# Side-chain changes in a minibinder against a HEPN domain-containing protein

The starting design is a 90-residue, mostly helical minibinder directed at a HEPN domain-containing protein, whose sequence here may represent a single domain. Every structure and effect described below is a computed prediction, and none comes from a binding experiment.

Target: MPSIFMEKFLQNLQEAEKMIRTADHLIYVTFPLIKDKKLLLKIILETKAAIANCINSILQYEYLYKRINLYKDPMLNFRTFKDKCAQRYKMTGEEIKLILELFEIVEKHKKSTMEFIRREKVIILSENLEQKTISVDKIKEFILLAKSILNKTKDKFNPV

Starting design: GVSEEQFLRALVKLLKEMLEKNLEKMHPKAAKKLAAVDPDQDPDVARKEILKIILKIILGDDFNDDDFDEYPTYLSDDFKKEVIAEAKKQ

Predicted starting complex, target first:
């Protein structure tokens, strides 16, 4: 068997693919069957983690090929991805907007006081009573986004 | 370490304090309802009263008291830690 050592960008890519399969299974199979409403939040978090792993895979790959620099600050690395990688990987402006929206939702979740699940929607409530509402359809849109990003990443790593 | 009753009493205290600061200017009727919540009653009852006030603010006319128990509430990890810390003071 060939060496099992794997480049860091491939490890990130494989983790992203696993996370996407998990989120897809949860939203299309588990949630309709069990109707456990707290799964919706888990699915949002899993999808964000998958997209983050795809972005990290791209950054590691482009760093390995000396096309970009990497920083310790995650904000600078995301800016590098947006400014120097997104066009190369054929990511649209709408996809970038959706990535930012999902990342903002997760940040609001981390800083929230409480969350409610109502009529298959997640409501995130901040300490000052501001709310953010996320529907099941929006969650599915984020999963489709993650799949699109994964496929574009794979196409660039293996241009066949 | 923290019993369910200790947790609920701390949760009620922190929710009431947080909301009193945020409601008075923007939601005076809700602030009056919140002030009327008896802090010495069963803490699970007090918790439900406070959450209904919050949900009424969020949902307005769409809120239905009869459906309250069908909508689970989840506390953030950071807020849970605050509640546990408060419970240990008591």
């Amino acid at each position: 068997m060939p060496s099992i050592f794997m480049e860091k960008f491939l490890q990130n890519l494989q983790e992203a693919e696993k996370m996407i399969r998990t989120a897809d299974h949860l939203i299309y199979v588990t949630f309709p069957l069990i109707k456990d409403k707290k799964l919706l939040l888990k699915i949002i978090l899993e999808t964000k983690a998958a997209i983050a792993n795809c972005i990290n895979s791209i950054l590691q790959y482009e760093y390995l090929y000396k096309r970009i620099n990497l920083y310790k600050d995650p904000m600078l690395n995301f800016r590098t991805f947006k400014d120097k990688c997104a066009q190369r990987y054929k990511m649209t402006g709408e996809e970038i907007k959706l990535i930012l929206e999902l990342f903002e939702i997760v940040e609001k979740h981390k800083k929230s006081t409480m969350e409610f699940i109502r009529r298959e929607k997640v409501i995130i409530l901040s300490e000052n009573l501001e709310q953010k509402t996320i529907s099941v359809d929006k969650i599915k849109e984020f999963i489709l986004l993650a799949k699109s990003i994964l496929n574009k990443t794979k196409d660039k790593f293996n241009p066949v | 370490g923290v019993s369910e009753e200790q947790f609920l009493r701390a949760l009620v205290k922190l929710l009431k304090e947080m909301l009193e600061k945020n409601l008075e200017k923007m939601h005076p009727k809700a602030a009056k309802k919140l002030a009327a919540v008896d802090p010495d009653q069963d803490p699970d009852v007090a918790r439900k009263e406070i959450l209904k006030i919050i949900l009424k603010i969020i949902l307005g006319d769409d809120f239905n008291d009869d459906d309250f128990d069908e909508y689970p509430t989840y506390l953030s990890d950071d807020f849970k830690k605050e509640v546990i810390a408060e419970a240990k003071k008591q």

The binder lays a short strand alongside a target strand, with its Y74 pairing backbone to backbone with target E115. Just beyond, binder S76 hydrogen-bonds to the backbone of target S112 and T113. From the binder's third helix, L51 rests on target M114, while I54, L55 and I58 gather around target F116. From its first helix, L19 and L23 lie against target L129, and N22 bonds to the backbone of target E127.

Each mutant is built on and compared with the working design, meaning the best so far, which at first is the starting design.

## I58N+D62W+S76H

This mutant, I58N+D62W+S76H, is expected to reduce affinity. It cannot be placed reliably on the target, so only the old contacts offer clues. Binder I58 lies against target F116 and L125, where a polar asparagine is plausibly a poor fit. Histidine may be unable to copy the backbone bonds of binder S76, while binder D62 only grazes target R118 and R119. No single change can be blamed, and none is kept.

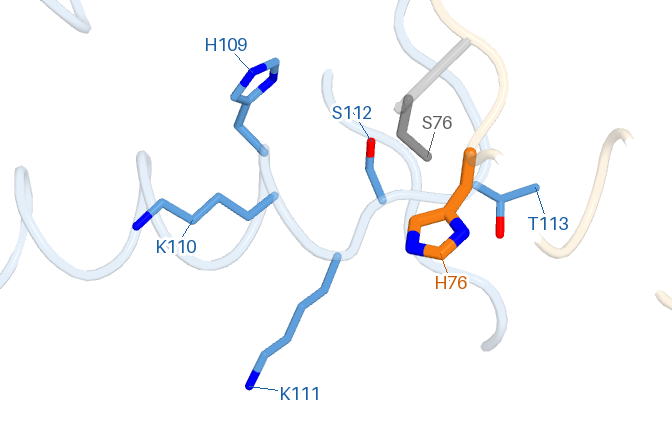
S76H beside target H109 through T113, with the old side chain in gray, the new one in orange and target residues in blue. Throughout, dashed lines are the polar contacts of just the one model drawn; a bond that most other predictions lack is treated as absent in the text.

## S76V

With S76V alone, predicted affinity stays about the same. Valine gives up the serine's hydrogen bond to target S112, but keeps the backbone pairing with T113 and sits against S112, T113 and E115. The added packing may offset the lost bond. The working design retains serine.

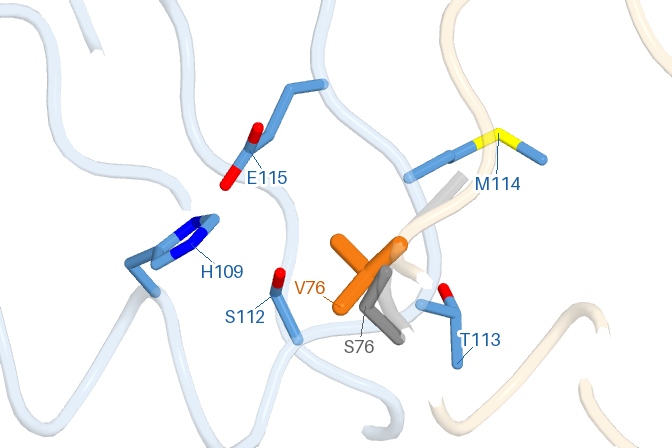
S76V with target S112, T113 and E115.

## L19M+Y74R+S76D

Together, L19M+Y74R+S76D are expected to reduce affinity, and they are dropped. No dependable model of the complex emerges. In the working design, binder L19 touches target L129, and binder Y74 lies on target K38 and I117. Arginine at 74 could be repelled by K38, and aspartate at 76 cannot donate a side-chain hydrogen bond to a backbone carbonyl as serine can. Neither explanation is tested separately.

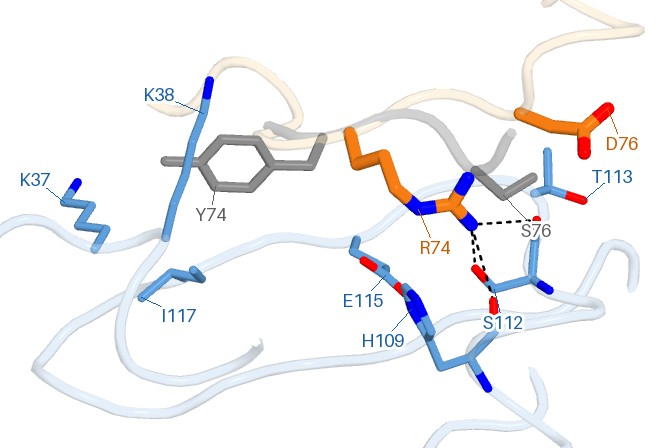
Y74R+S76D among target K38, S112, T113 and I117.

## L19K

A reduction in affinity is also expected from L19K. Its placement on the target is uncertain, but here only one change is responsible. Leucine makes a hydrophobic contact with target L129, and lysine probably pays a price for bringing a charge into that setting, away from water. Leucine stays.

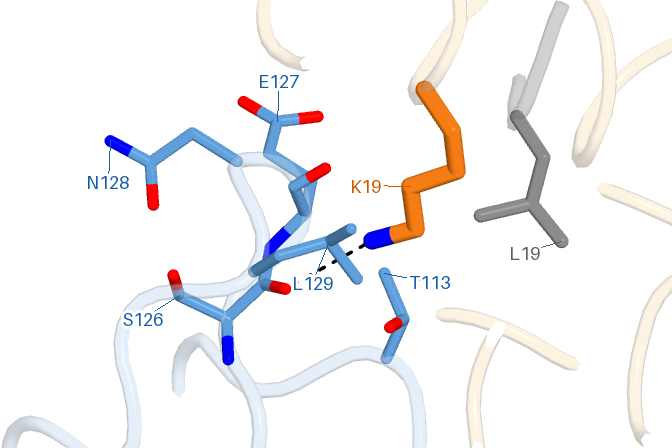
L19K near target E127, N128 and L129.

## L23I+I54V+F79L

The combination L23I+I54V+F79L should leave predicted affinity roughly unchanged. Binder I23 still meets target L129, and V54 still reaches target F116. Binder L79 only brushes target T113, where phenylalanine rests more fully, and binder T73 loses touch with target M114. These positions seem to tolerate modest hydrophobic substitutions, but the changes are not adopted.

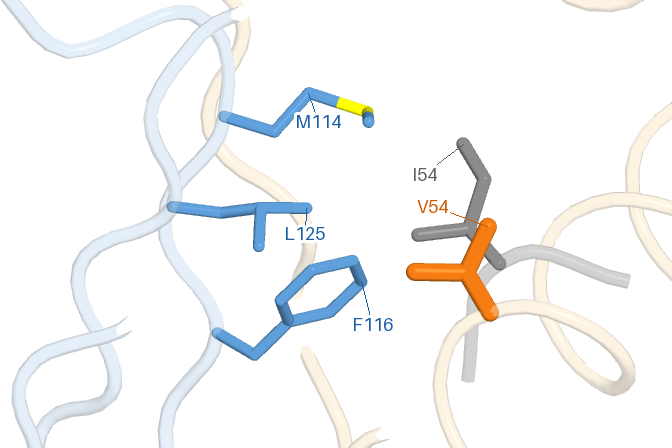
I54V with target M114, F116 and L125.

## D78R

D78R is expected to enhance affinity. The aspartate, in the binder's fifth helix, hardly reaches target K110, whereas arginine hydrogen-bonds to the backbone of target K111 and S112. There a target helix gives way to a loop, an arrangement that often leaves carbonyl oxygens exposed. Arginine's length and hydrogen-bond donors probably suit them, even with lysines nearby. Binder E70 also gains contact with target R118. D78R enters the working design.

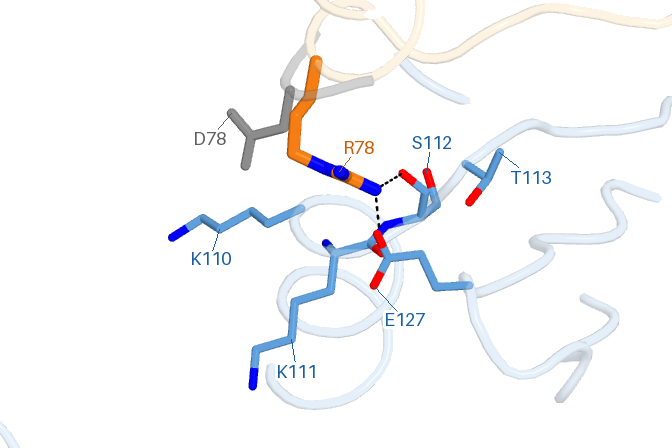
D78R beside target K110, K111 and S112.

## L19Y+I54A+S76N

Adding L19Y+I54A+S76N is expected to reduce affinity. Several contacts appear nonetheless: binder Y19 and A54 both settle against target L129, and N76 bonds to the backbone of target H109. However, the serine's side-chain bonds to target S112 and T113 disappear, and binder L51 and I58 both lose contact with target F116. Poorer coverage of that ring may outweigh the gains, although the changes cannot be disentangled. They are discarded.

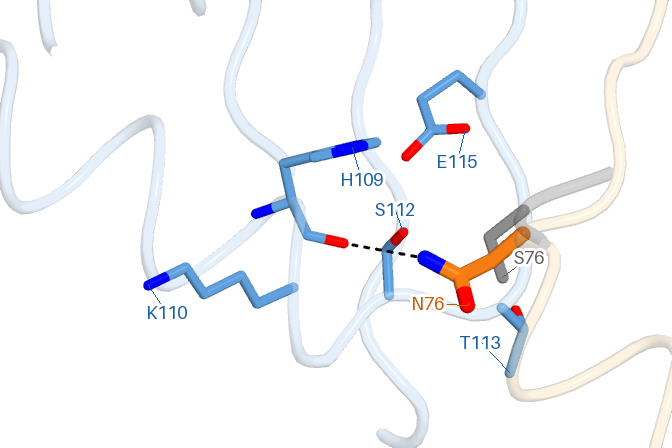
S76N with target H109, S112 and T113.

## L19F+S76T

Little difference in affinity is predicted for L19F+S76T. Binder L19 only skims target L129 in the current working design, while phenylalanine reaches M114, E127 and L129. Threonine keeps a hydroxyl and the bonds to target S112 and T113, and adds packing. Meanwhile, binder L51 leaves target F116 and binder E70 loses its packing against target R118, so gains and losses may cancel. Neither change is carried forward.

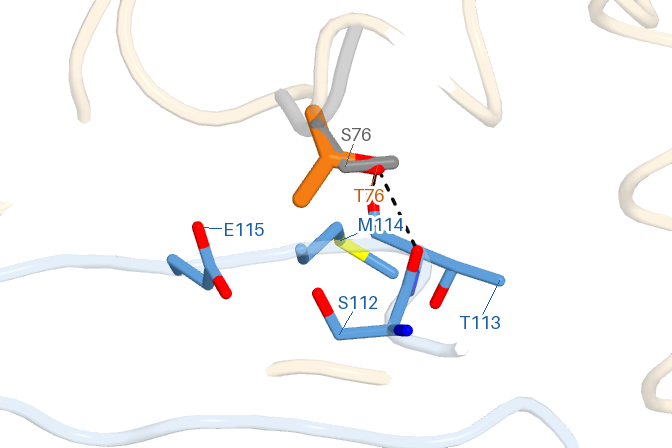
S76T alongside target S112 through E115.

## I58L

I58L is expected to be neutral for affinity. Leucine meets the same target residues as isoleucine, F116, L125 and Q131, and the mutant adds a backbone hydrogen bond to Q131 without evident benefit. This patch apparently accepts either branching pattern. The working design keeps isoleucine.

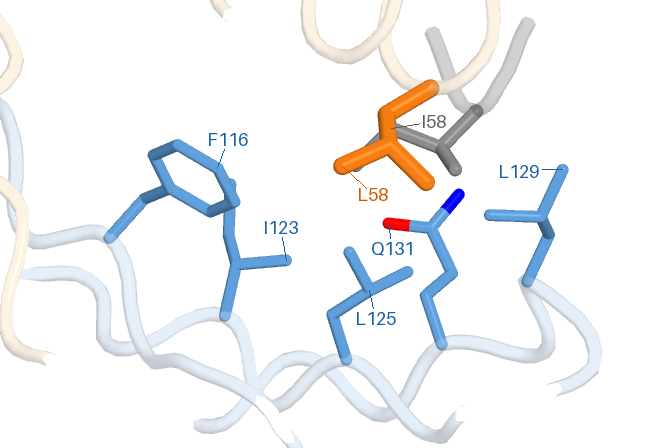
I58L among target F116, L125 and Q131.

## P72E+Y74V

The pair P72E+Y74V is expected to enhance affinity. Both positions lie in the binder's strand and retain their backbone pairing, 72 with target I117 and 74 with target E115. Local packing actually shrinks: glutamate lacks the proline's packing against I117, and valine touches target K38 alone, where tyrosine also reaches K37 and I117.

Elsewhere, binder D67 forms a salt bridge with target R118, binder K25 bonds to the backbone of target N128, and binder K80 no longer sits close to the like-charged target K38. Valine favors strands and proline constrains the backbone, so the pair may let the binder seat itself better, though the credit cannot be divided. Both join D78R in the working design.

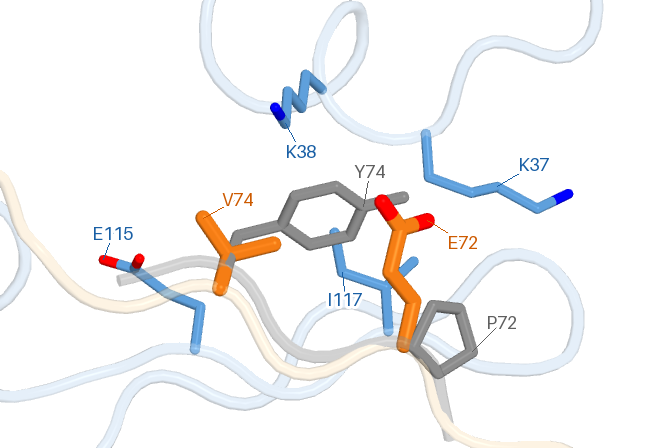
P72E+Y74V with target K37, K38, E115 and I117.

## L59W

Affinity is expected to fall with L59W. Both side chains reach from the third helix to target I123. With tryptophan, binder Y71 gains a hydrogen bond to target R118, while binder D67 loses its packing there. The bulky ring may disturb its neighbors, but the contacts do not clearly explain the result. Leucine is retained.

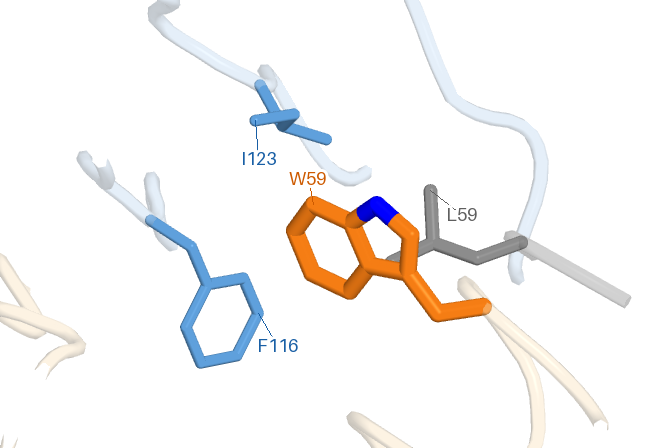
L59W next to target F116 and I123.

## E72D

E72D makes no appreciable difference to predicted affinity. Aspartate preserves the backbone pairing with target I117 and adds a salt bridge to target K37. Charged groups must shed some water to pair, which may cancel the benefit here. The working design is unchanged.

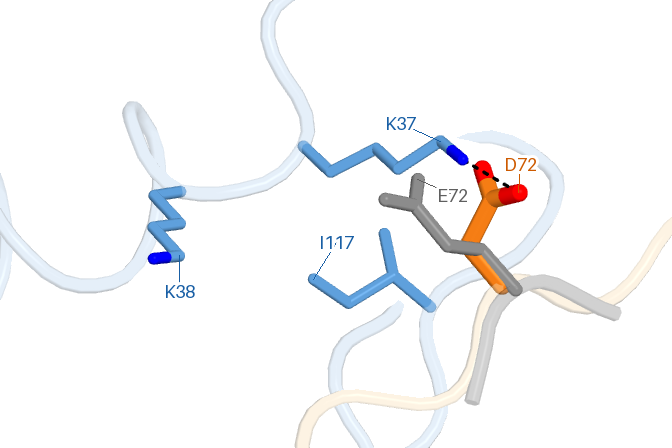
E72D with target K37, K38 and I117.

## E20L+I58L

For E20L+I58L, affinity is expected to hold steady. Position 20, in the binder's first helix, has no lasting contact with the target as either residue. Binder L58 again covers target F116, L125 and Q131, consistent with its behavior alone. Neither change is kept.

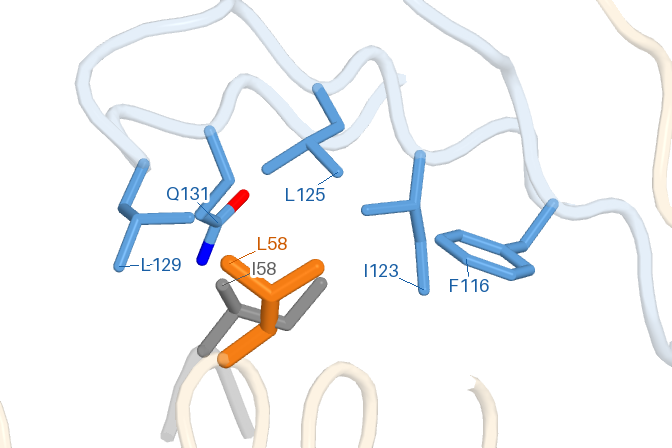
I58L with target F116, I123, L125 and Q131.

## A10G+V45I+E72L

Enhanced affinity is expected from A10G+V45I+E72L. Binder positions 10 and 45 make no stable target contact before or after. Leucine at 72 keeps the backbone bond to target I117 and, unlike glutamate, nestles against K37, K38 and I117, although binder L51 loses contact with target M114. Lysine has a long hydrocarbon stem beneath its charge, so these residues can offer a hydrophobic surface. E72L is thus the likeliest contributor, but it is not isolated, and the others could act through the binder's fold. All three pass into the working design.

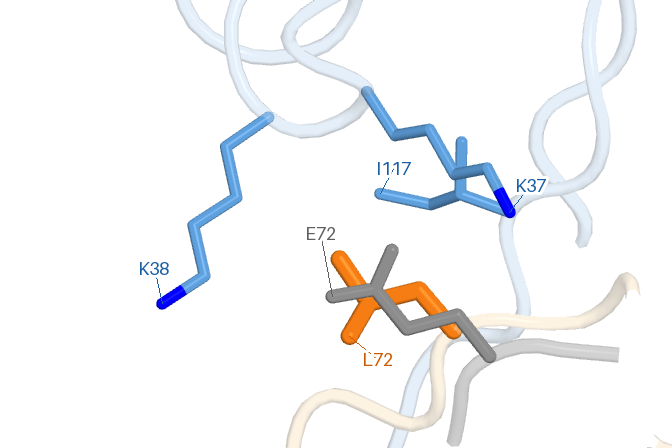
E72L among target K37, K38 and I117.

## E70D

E70D is expected to leave affinity much as it is. Like glutamate, aspartate in the binder's fourth helix keeps a backbone hydrogen bond to target K37 and both packing and a salt bridge with target R118. Either length of acid seems to serve, and glutamate remains.

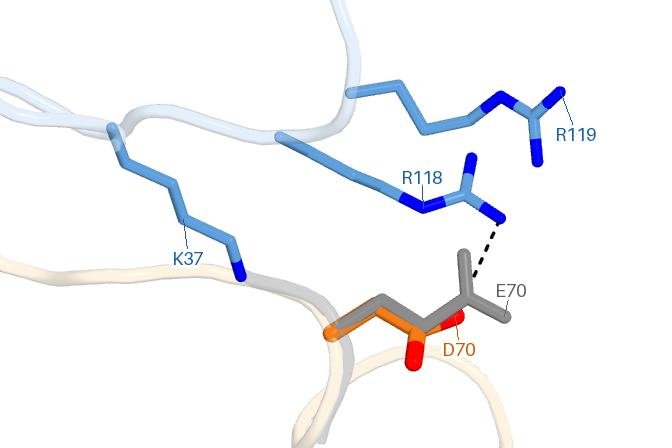
E70D near target K37, R118 and R119.

## I58H

The change I58H is expected to reduce affinity. Histidine keeps contact with target Q131 but loses F116 and L125. Farther away, binder K25 loses its bond to target N128 and binder L75 parts from target M114, though binder M18 gains target L129. A flat, polar ring probably fits this hydrophobic patch less well than isoleucine or leucine, which also agrees with the earlier mutant containing I58N. Isoleucine stays.

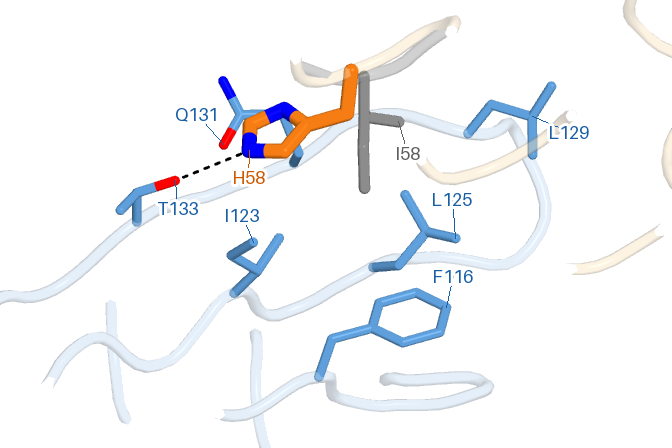
I58H with target F116, L125 and Q131.

## The final design: A10G+V45I+P72L+Y74V+D78R

The best design overall carries A10G+V45I+P72L+Y74V+D78R. Together these changes are expected to enhance affinity greatly over the start, and the interface is modelled with confidence.

Final design: GVSEEQFLRGLVKLLKEMLEKNLEKMHPKAAKKLAAVDPDQDPDIARKEILKIILKIILGDDFNDDDFDEYLTVLSDRFKKEVIAEAKKQ

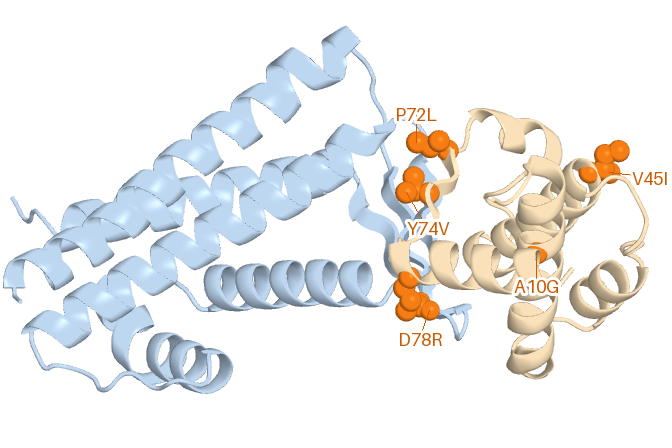
The whole final complex, with the target in pale blue, the binder in pale orange and side chains that differ from the start as orange spheres.

## What this target wants from a binder

The predictions favor a binder strand that pairs with target E115 and I117, with leucine at binder position 72 and valine at 74 lying against the nearby lysines. Both arrive alongside other changes, so their individual value is inferred. Beyond the strand, the target backbone around S112 suits hydrogen-bond donors, most clearly arginine at binder position 78. Position 76 accepts serine, threonine or valine, whereas histidine, aspartate and asparagine appear there only in combined mutants predicted to bind more weakly.

The favored designs also cover target F116, L125 and L129 with hydrophobic side chains: isoleucine or leucine at binder position 58, supported by 51, 54 and 55, and leucine or phenylalanine at 19. Around this patch, binder D67 and either acid at 70 meet target R118, while binder N22 and K25 bond to the backbone of target E127 and N128.

The predictions argue against lysine at binder position 19, polar residues at 58 and tryptophan at 59. They also give little reason to pursue extra contacts at the cost of packing around target F116.